The target was a DUF4258 domain-containing protein from Gammaproteobacteria.

Target sequence: MSATEPAGFSERFQKRVWITSHAALRMLQRSVSQVELLNLIETGELRHKDASHCWIYRSLAGREDNLVCTAVHLDSALIVKTVMINWQLQEVPT

Starting nanobody sequence: QVQLVESGGGLVQAGGSLRLSCAASGSITNIIGEGWYRQAPGKQRELVAAILSNGDLYYADSVKGRFTLSRDNAKNTVYLQMNSLKPEDTAVYYCNVNASRNYWGQGTQVTVSS

A model of the two together, with the target as the first chain:
């Protein structure tokens, strides 16, 4: 099991937010703070991969890049699996 | 208000050692991770070593086996022991605490002569 860290609470999803060790390392490597991650989760555009997996992305004020995280929805928790910058989402098929 | 103060940099011959220290002047909550970055002239700043809040350690491939990160919780201080130094390690080294926001030290110069 990947180690997870509490990273706050999402009002948008009504879930506790946890981050994996991998996501925490990516946050350090990309200089993404906890407040920035929560802002991304609360306000970012949501794209579902499947019923429990999603991408959340946006350009935040004060940054020169796009932030993207990937996350897994559990019953009472949202698990952030990784954080990326400048990731380009593919168009959704019609 | 919270300051990170680095010390321990300087000039050293290749093969030598240095120990960097980073002391925090106050308490920082909600830490995700902390450690050291470096930036050489003309290069991007890179993460060198970090300790995550769960205790996991990270080292860049270029420093594995030569650098050791440690923390003294009583002194609120993080150390980077740098052994077997190479000229390629020449850079300004910055300590960082990633928490609700990023806190940075002022930087300390490490110069490794051949």
């Amino acid at each position: 099991m990947s180690a997870t860290e509490p990273a706050g609470f999402s009002e948008r999803f009504q879930k506790r937010v946890w981050i994996t060790s991998h996501a925490a390392l990516r946050m350090l490597q990309r200089s993404v703070s906890q407040v920035e991650l929560l802002n991304l989760i609360e306000t970012g555009e949501l794209r579902h991969k499947d019923a429990s997996h999603c991408w959340i992305y946006r350009s935040l004020a004060g940054r020169e890049d796009n932030l993207v995280c990937t996350a897994v929805h559990l019953d009472s928790a949202l698990i952030v699996k990784t954080v990326m910058i400048n990731w380009q989402l593919q168009e959704v098929p019609t | 208000q919270v300051q990170l103060v680095e010390s321990g940099g300087g000039l050293v011959q290749a093969g030598g050692s240095l120990r960097l220290s980073c002391a925090a002047s106050g308490s920082i909550t909600n830490i995700i991770g902390e450690g050291w970055y470096r930036q050489a002239p003309g290069k991007q700043r890179e993460l060198v070593a970090a300790i995550l809040s769960n205790g996991d350690l990270y080292y860049a491939d270029s420093v594995k086996g030569r650098f050791t990160l440690s923390r003294d919780n009583a002194k609120n201080t993080v150390y980077l022991q740098m052994n077997s130094l190479k000229p390629e390690d020449t850079a300004v080294y910055y300590c960082n605490v990633n928490a609700s926001r990023n806190y940075w030290g002022q930087g300390t110069q490490v110069t490794v002569s051949s």

Every structure and every effect on binding described here is a computed prediction, plausible perhaps, but never measured.

The first step was I32Y, in CDR1. The binder's Ile32 lay against a largely hydrophobic patch formed by the target's Ile19, Ala24, Met27, Leu28 and Gln34. Compared with the starting sequence, the variant's predicted binding was judged far worse. The nanobody could no longer be placed on the target with any confidence. Most likely this patch fitted a compact aliphatic side chain and had no room for a long aromatic one with a polar tip.

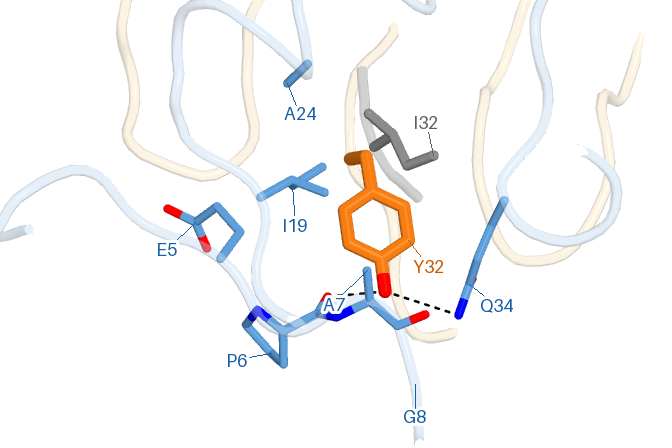
I32Y near the target's Ile19, Ala24 and Gln34, with the old side chain in gray, the new one in orange and target residues in blue. Dashes in these pictures mark polar contacts in a single prediction; only those that persist from model to model count as bonds in the text.

Next came N30S, also in CDR1, where the binder's Asn30 only grazed the target's Gln34. The calculations indicated that the swap was roughly neutral toward complex formation. Serine brushed Gln34 just as lightly, so exchanging one small polar residue for another at the rim probably changed little. The parent sequence, meaning the best design so far, stayed as it was, since only improvements were carried forward.

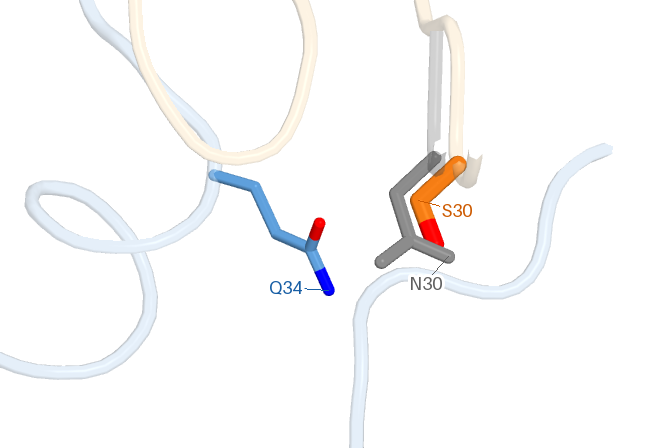
N30S beside the target's Gln34.

In CDR2, S53T replaced a serine that was hydrogen-bonded to Glu5, in the target's N-terminal loop. By the model's reckoning, the variant was about as good a binder as the parent sequence. Threonine made only glancing contact with Glu5, and the hydrogen bond was gone. That bond was apparently worth little, as is common when water can satisfy both partners.

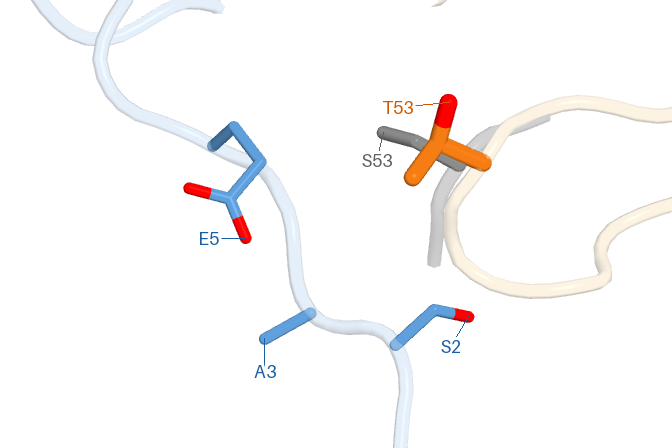
S53T with the target's Ser2, Ala3 and Glu5.

G33E put a charged side chain on the binder's Gly33, a CDR1 residue in faint contact with the target's Leu28. In the predicted ranking, it fell far below the parent sequence. No reliable bound arrangement emerged. Glycine probably let the loop lie close to the target helix carrying Leu28, whereas glutamate would have pushed both bulk and charge against a hydrophobic surface.

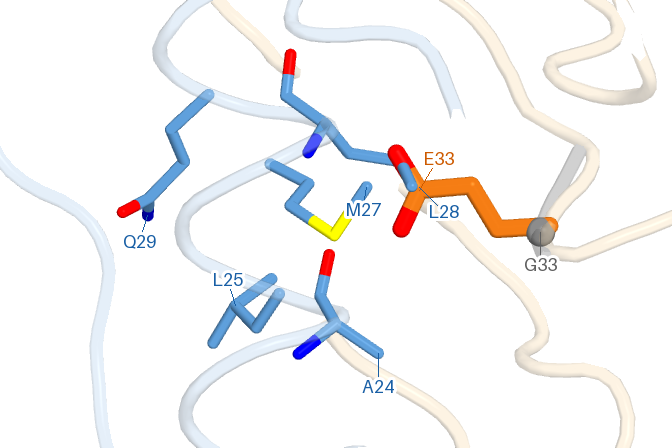
G33E superimposed on the parent's pose, with the target's Ala24, Leu25, Met27, Leu28 and Gln29.

The next step was I32S+S100I. The binder's Ile32 covered the hydrophobic patch around the target's Met27 and Leu28, while Ser100 in CDR3 used its backbone to hydrogen-bond with the target's Ser33 and Val35. With both swaps made, the nanobody was expected to bind far worse. The model found no convincing complex. Serine would plausibly have left the patch uncovered, which fits the earlier sensitivity of position 32, but the isoleucine in CDR3 may have shared the blame.

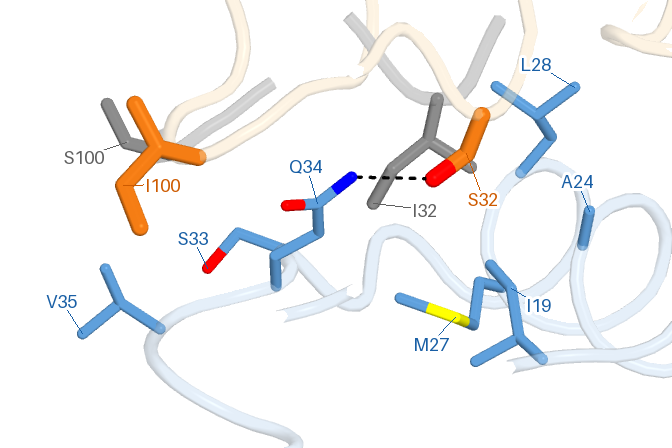
I32S+S100I with the target's Ile19, Ala24, Met27, Leu28 and Ser33 to Val35.

N54F+A99V changed CDR2 and CDR3 together. The binder's Asn54 was hydrogen-bonded to the target's Ser21 and, through its backbone, to Glu5; the binder's Ala99 paired main chain to main chain with the target's Gln34. Set against the parent sequence, modelled binding was judged much poorer. The docking became too uncertain to read. Phenylalanine could not have made asparagine's side-chain bond, and valine may have disturbed the backbone pairing, but this step did not separate the two effects.

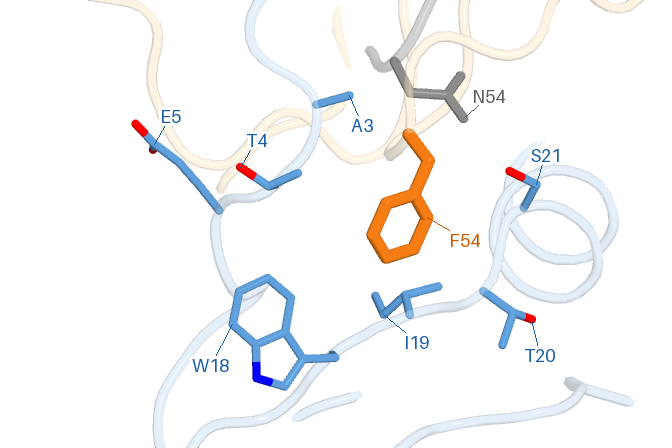
N54F with the target's Ala3 to Glu5 and Trp18 to Ser21.

N98Y altered a CDR3 asparagine that rested on the target's Leu28 and hydrogen-bonded to the backbone of its Val32. The calculations indicated that the swap strongly disfavored complex formation. They gave no dependable placement for the variant. Asparagine seemed to fit a tight spot where the target's helix ran into a loop, and a tyrosine ring was probably too large for it and unable to reach the same backbone partner.

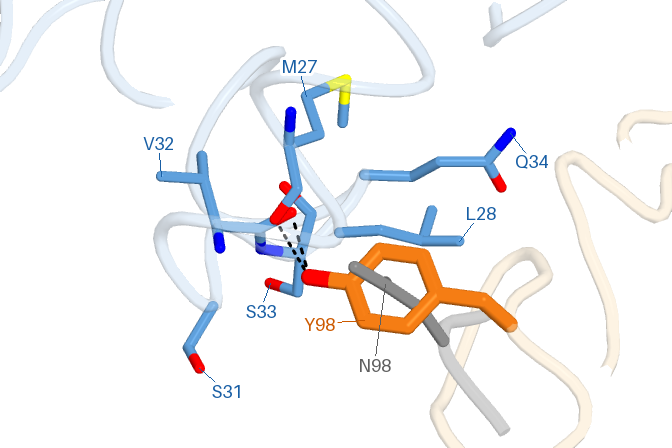
N98Y with the target's Met27, Leu28 and Ser31 to Gln34.

Further along CDR3 came S100A+N102Q. The backbone of the binder's Ser100 bonded to the target's Ser33 and Val35, and the binder's Asn102 bonded to the backbone of the target's Ser31. By the model's reckoning, this variant was a stronger binder, and it became the parent sequence. Ala100 kept the main-chain bonds, which needed no hydroxyl, while Gln102 kept the bond to Ser31 and also settled against that residue. Glutamine's extra methylene may have improved the fit, though neither swap was tested alone.

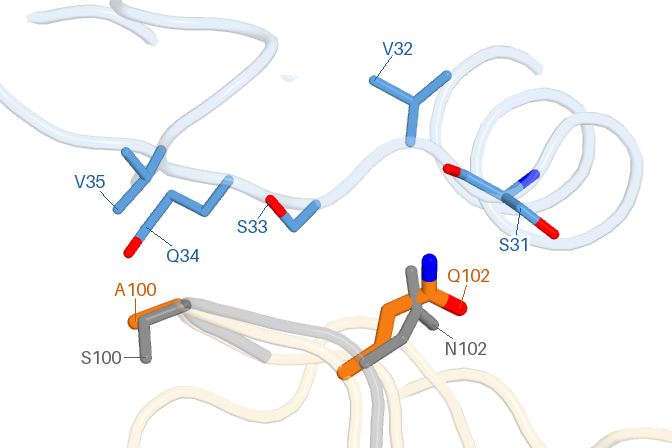
S100A+N102Q along the target's Ser31 to Val35.

L52W+N98D was made on that new parent. The binder's Leu52, in CDR2, lay against the target's helical Ser21, Ala24 and Leu25, and the binder's Asn98 still engaged the target's Leu28 and Val32. The pair was predicted to underperform the parent sequence by a wide margin. No trustworthy binding mode remained. Tryptophan may have crowded the helix, and aspartate, though shaped like asparagine, carries a charge and cannot ordinarily donate a hydrogen bond. Either could have been enough.

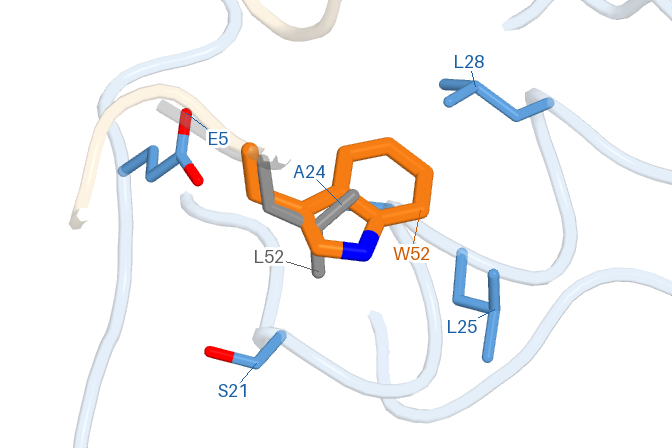
L52W superimposed on the parent's pose, with the target's Glu5, Ser21, Ala24, Leu25 and Leu28.

N98V then changed only the binder's Asn98, with its contact to the target's Leu28 and its bond to the Val32 backbone. With valine there, the nanobody was expected to bind far worse. Val98 still leaned on Leu28, but the hydrogen bond had disappeared. Hydrophobic contact alone therefore seemed insufficient. A need for a small, neutral amide would fit the tyrosine, aspartate and valine results alike.

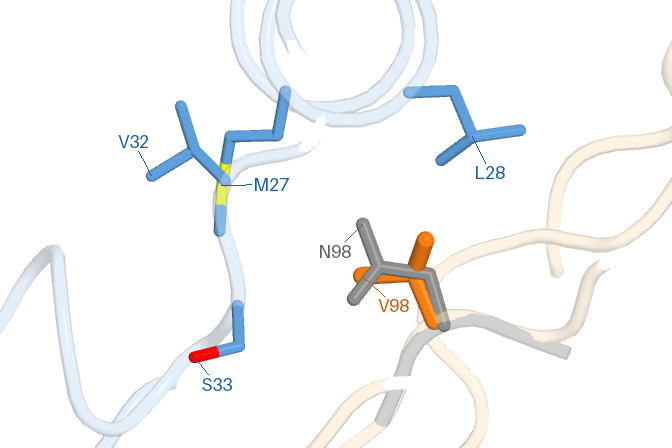
N98V with the target's Met27, Leu28, Val32 and Ser33.

N30Y returned to the binder's Asn30, which had no persistent contact with the target in the current parent. When the two were compared, the variant's predicted binding was judged better, and the swap was carried forward alongside S100A+N102Q. Tyr30 lay against the target's Ala7 and Gln34. Elsewhere, the binder's framework Leu47 gained contact with the target's Leu28, and the binder's Asp56 gained a hydrogen bond to the target's Ser21. The ring probably spanned a gap that asparagine and serine were too short to fill, perhaps reseating the nanobody slightly.

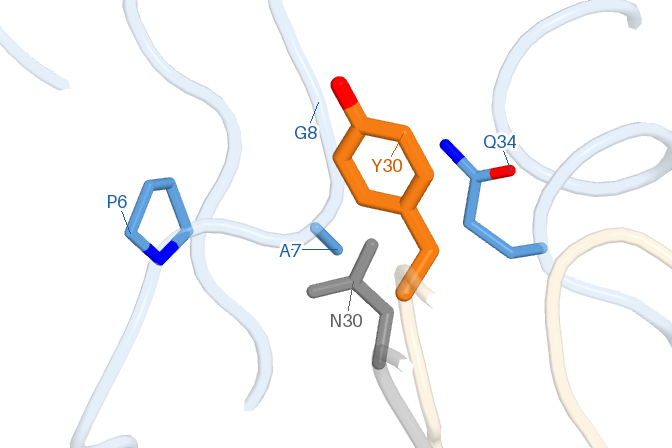
N30Y with the target's Pro6, Ala7, Gly8 and Gln34.

A99I enlarged the binder's Ala99, whose contact was a main-chain hydrogen bond with the target's Gln34. The calculations indicated that this heavily disfavored complex formation. Ile99 lost the bond and only skimmed Gln34. A bulky, beta-branched side chain likely shifted CDR3 out of position for backbone pairing, which would also fit the earlier variant containing valine here.

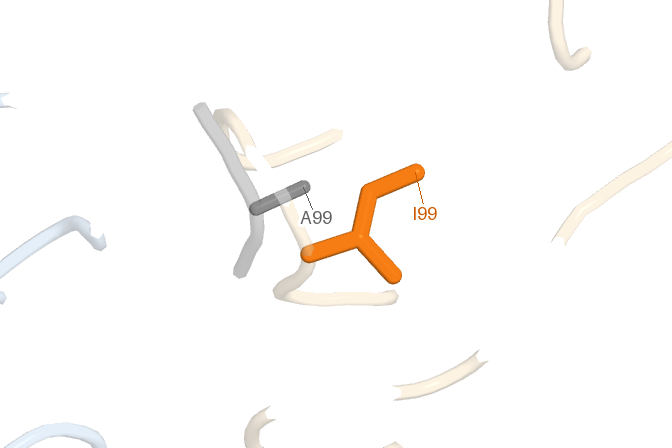
A99I in the binder's CDR3.

R101Y replaced a CDR3 arginine that just brushed the target's Ser33. The model rated the variant about as good a binder as the parent sequence, and it was not kept. Tyr101 did come to rest on the target's Val35. The contacts did not explain why that brought no gain, but this position seemed to tolerate quite different chemistry.

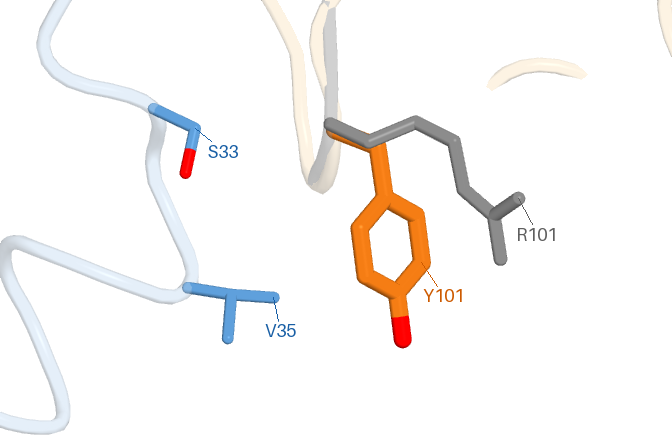
R101Y with the target's Ser33 and Val35.

D56E+R101Y repeated that swap of the lightly engaged Arg101 and also lengthened the binder's Asp56, the CDR2 residue bonded to the target's Ser21. In predicted standing, the pair roughly matched the parent sequence, which was retained. Glu56 preserved the bond to Ser21, and Tyr101 again met the target's Val35. Since R101Y alone had been neutral, either acid apparently served at position 56.

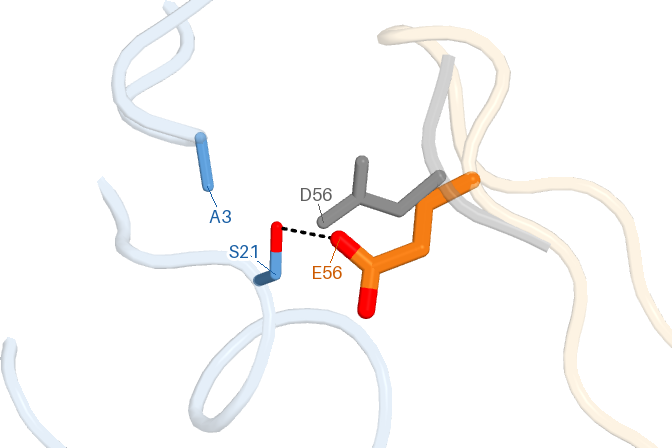
D56E with the target's Ala3 and Ser21.

In G33R+Y58D, the binder's Gly33 had been just within reach of the target's Leu28, and Tyr58 in CDR2 had covered the target's Leu25. Once both swaps were made, binding was expected to be far worse. The model could not settle on a complex. Both swaps placed charge beside leucines of the target helix, and arginine added bulk as glutamate had before, so either or both may have been responsible.

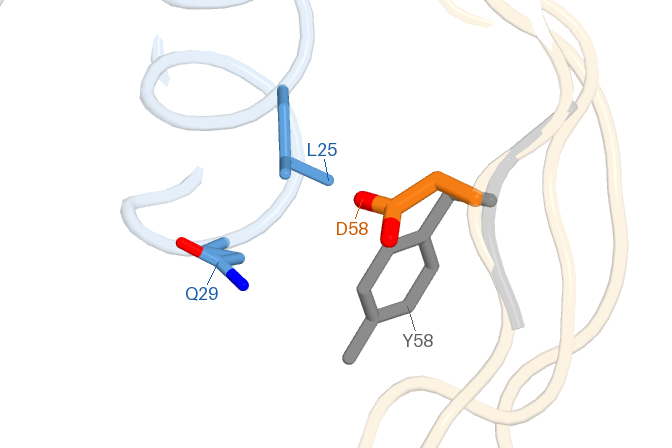
Y58D superimposed on the parent's pose, with the target's Leu25 and Gln29.

A99Q revisited the binder's Ala99 and its main-chain pairing with the target's Gln34. Weighed against the parent sequence, its computed binding was judged worse. Gln99 kept the backbone bond, and the binder's Tyr30 even picked up contacts with the target's Glu5 and Pro6, so the contacts did not account for the loss. Perhaps any added bulk here strained CDR3, with glutamine less disruptive than the beta-branched isoleucine.

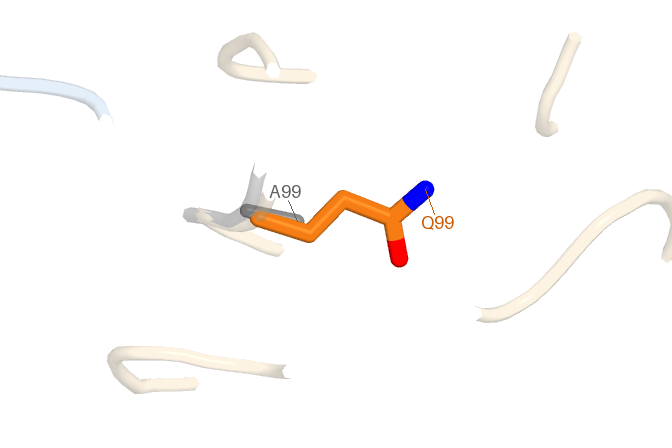
A99Q in the binder's CDR3.

E34M+L52Y changed the binder's Glu34, a CDR1 residue with no lasting target contact, and its Leu52, which sat on the target's Ser21, Ala24 and Leu25. The combination ranked far behind the parent sequence in the predictions. Met34 likewise made no stable contact. Tyr52 kept leucine's partners and extended to the target's Leu28, while the binder's Ile32 lost its own contact with Leu28. The ring may have displaced a more useful interaction, consistent with the tryptophan variant, although an indirect effect of methionine could not be excluded.

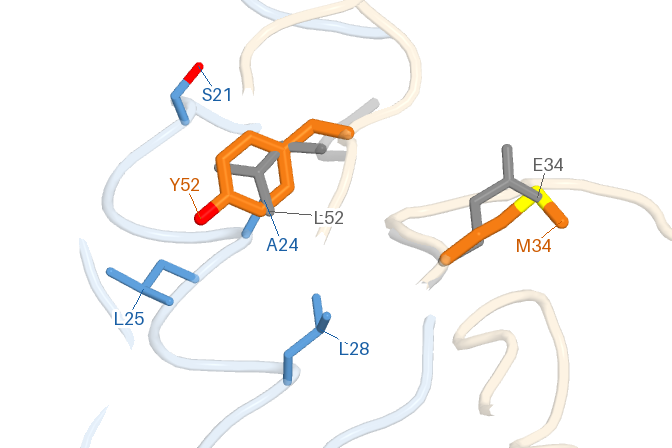
E34M+L52Y with the target's Ser21, Ala24, Leu25 and Leu28.

The best design overall carried N30Y+S100A+N102Q. It was predicted to bind far better than the starting nanobody, with moderate confidence in the modelled interface.

Final sequence: QVQLVESGGGLVQAGGSLRLSCAASGSITYIIGEGWYRQAPGKQRELVAAILSNGDLYYADSVKGRFTLSRDNAKNTVYLQMNSLKPEDTAVYYCNVNAARQYWGQGTQVTVSS

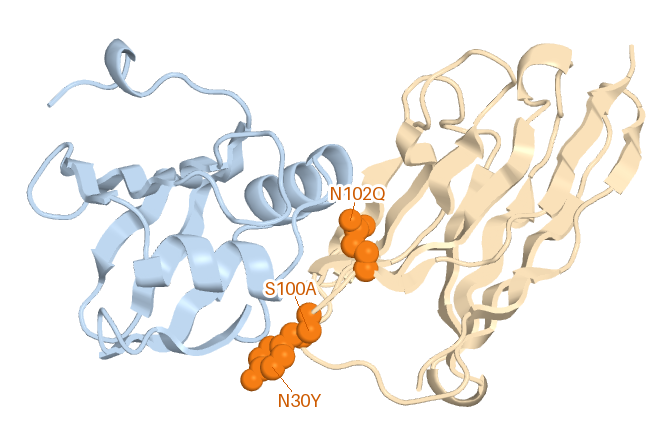
The final complex, with the target in pale blue, the binder in pale orange and the side chains of N30Y+S100A+N102Q as orange spheres.

Taken together, the predictions favored a binder that covered the hydrophobic face of the target's helix, from Ala24 to Leu28, without crowding it. On the binder, that meant a compact aliphatic Ile32, no side chain at Gly33, and probably Leu52 and Tyr58, which were changed only in pairs. Framework Leu47 and Tyr37 added packing and a hydrogen bond at the target's Leu28, while the binder's polar Asn54 and an acid at position 56 bonded to the target's Ser21.

Along the target's Ser31 to Val35, the model favored a CDR3 that preserved hydrogen bonds to the main chain, with the amide of Asn98 and a small Ala99. The gains came from the binder's Tyr30 reaching the target's Ala7 and Gln34, and from Ala100 together with Gln102, which in the final model lay against the target's Ser31 without its earlier hydrogen bond. Binder positions 53, 56 and 101 tolerated the swaps tried. The predictions argued against adding bulk or charge over the helix, giving up the amide at position 98, or enlarging position 99.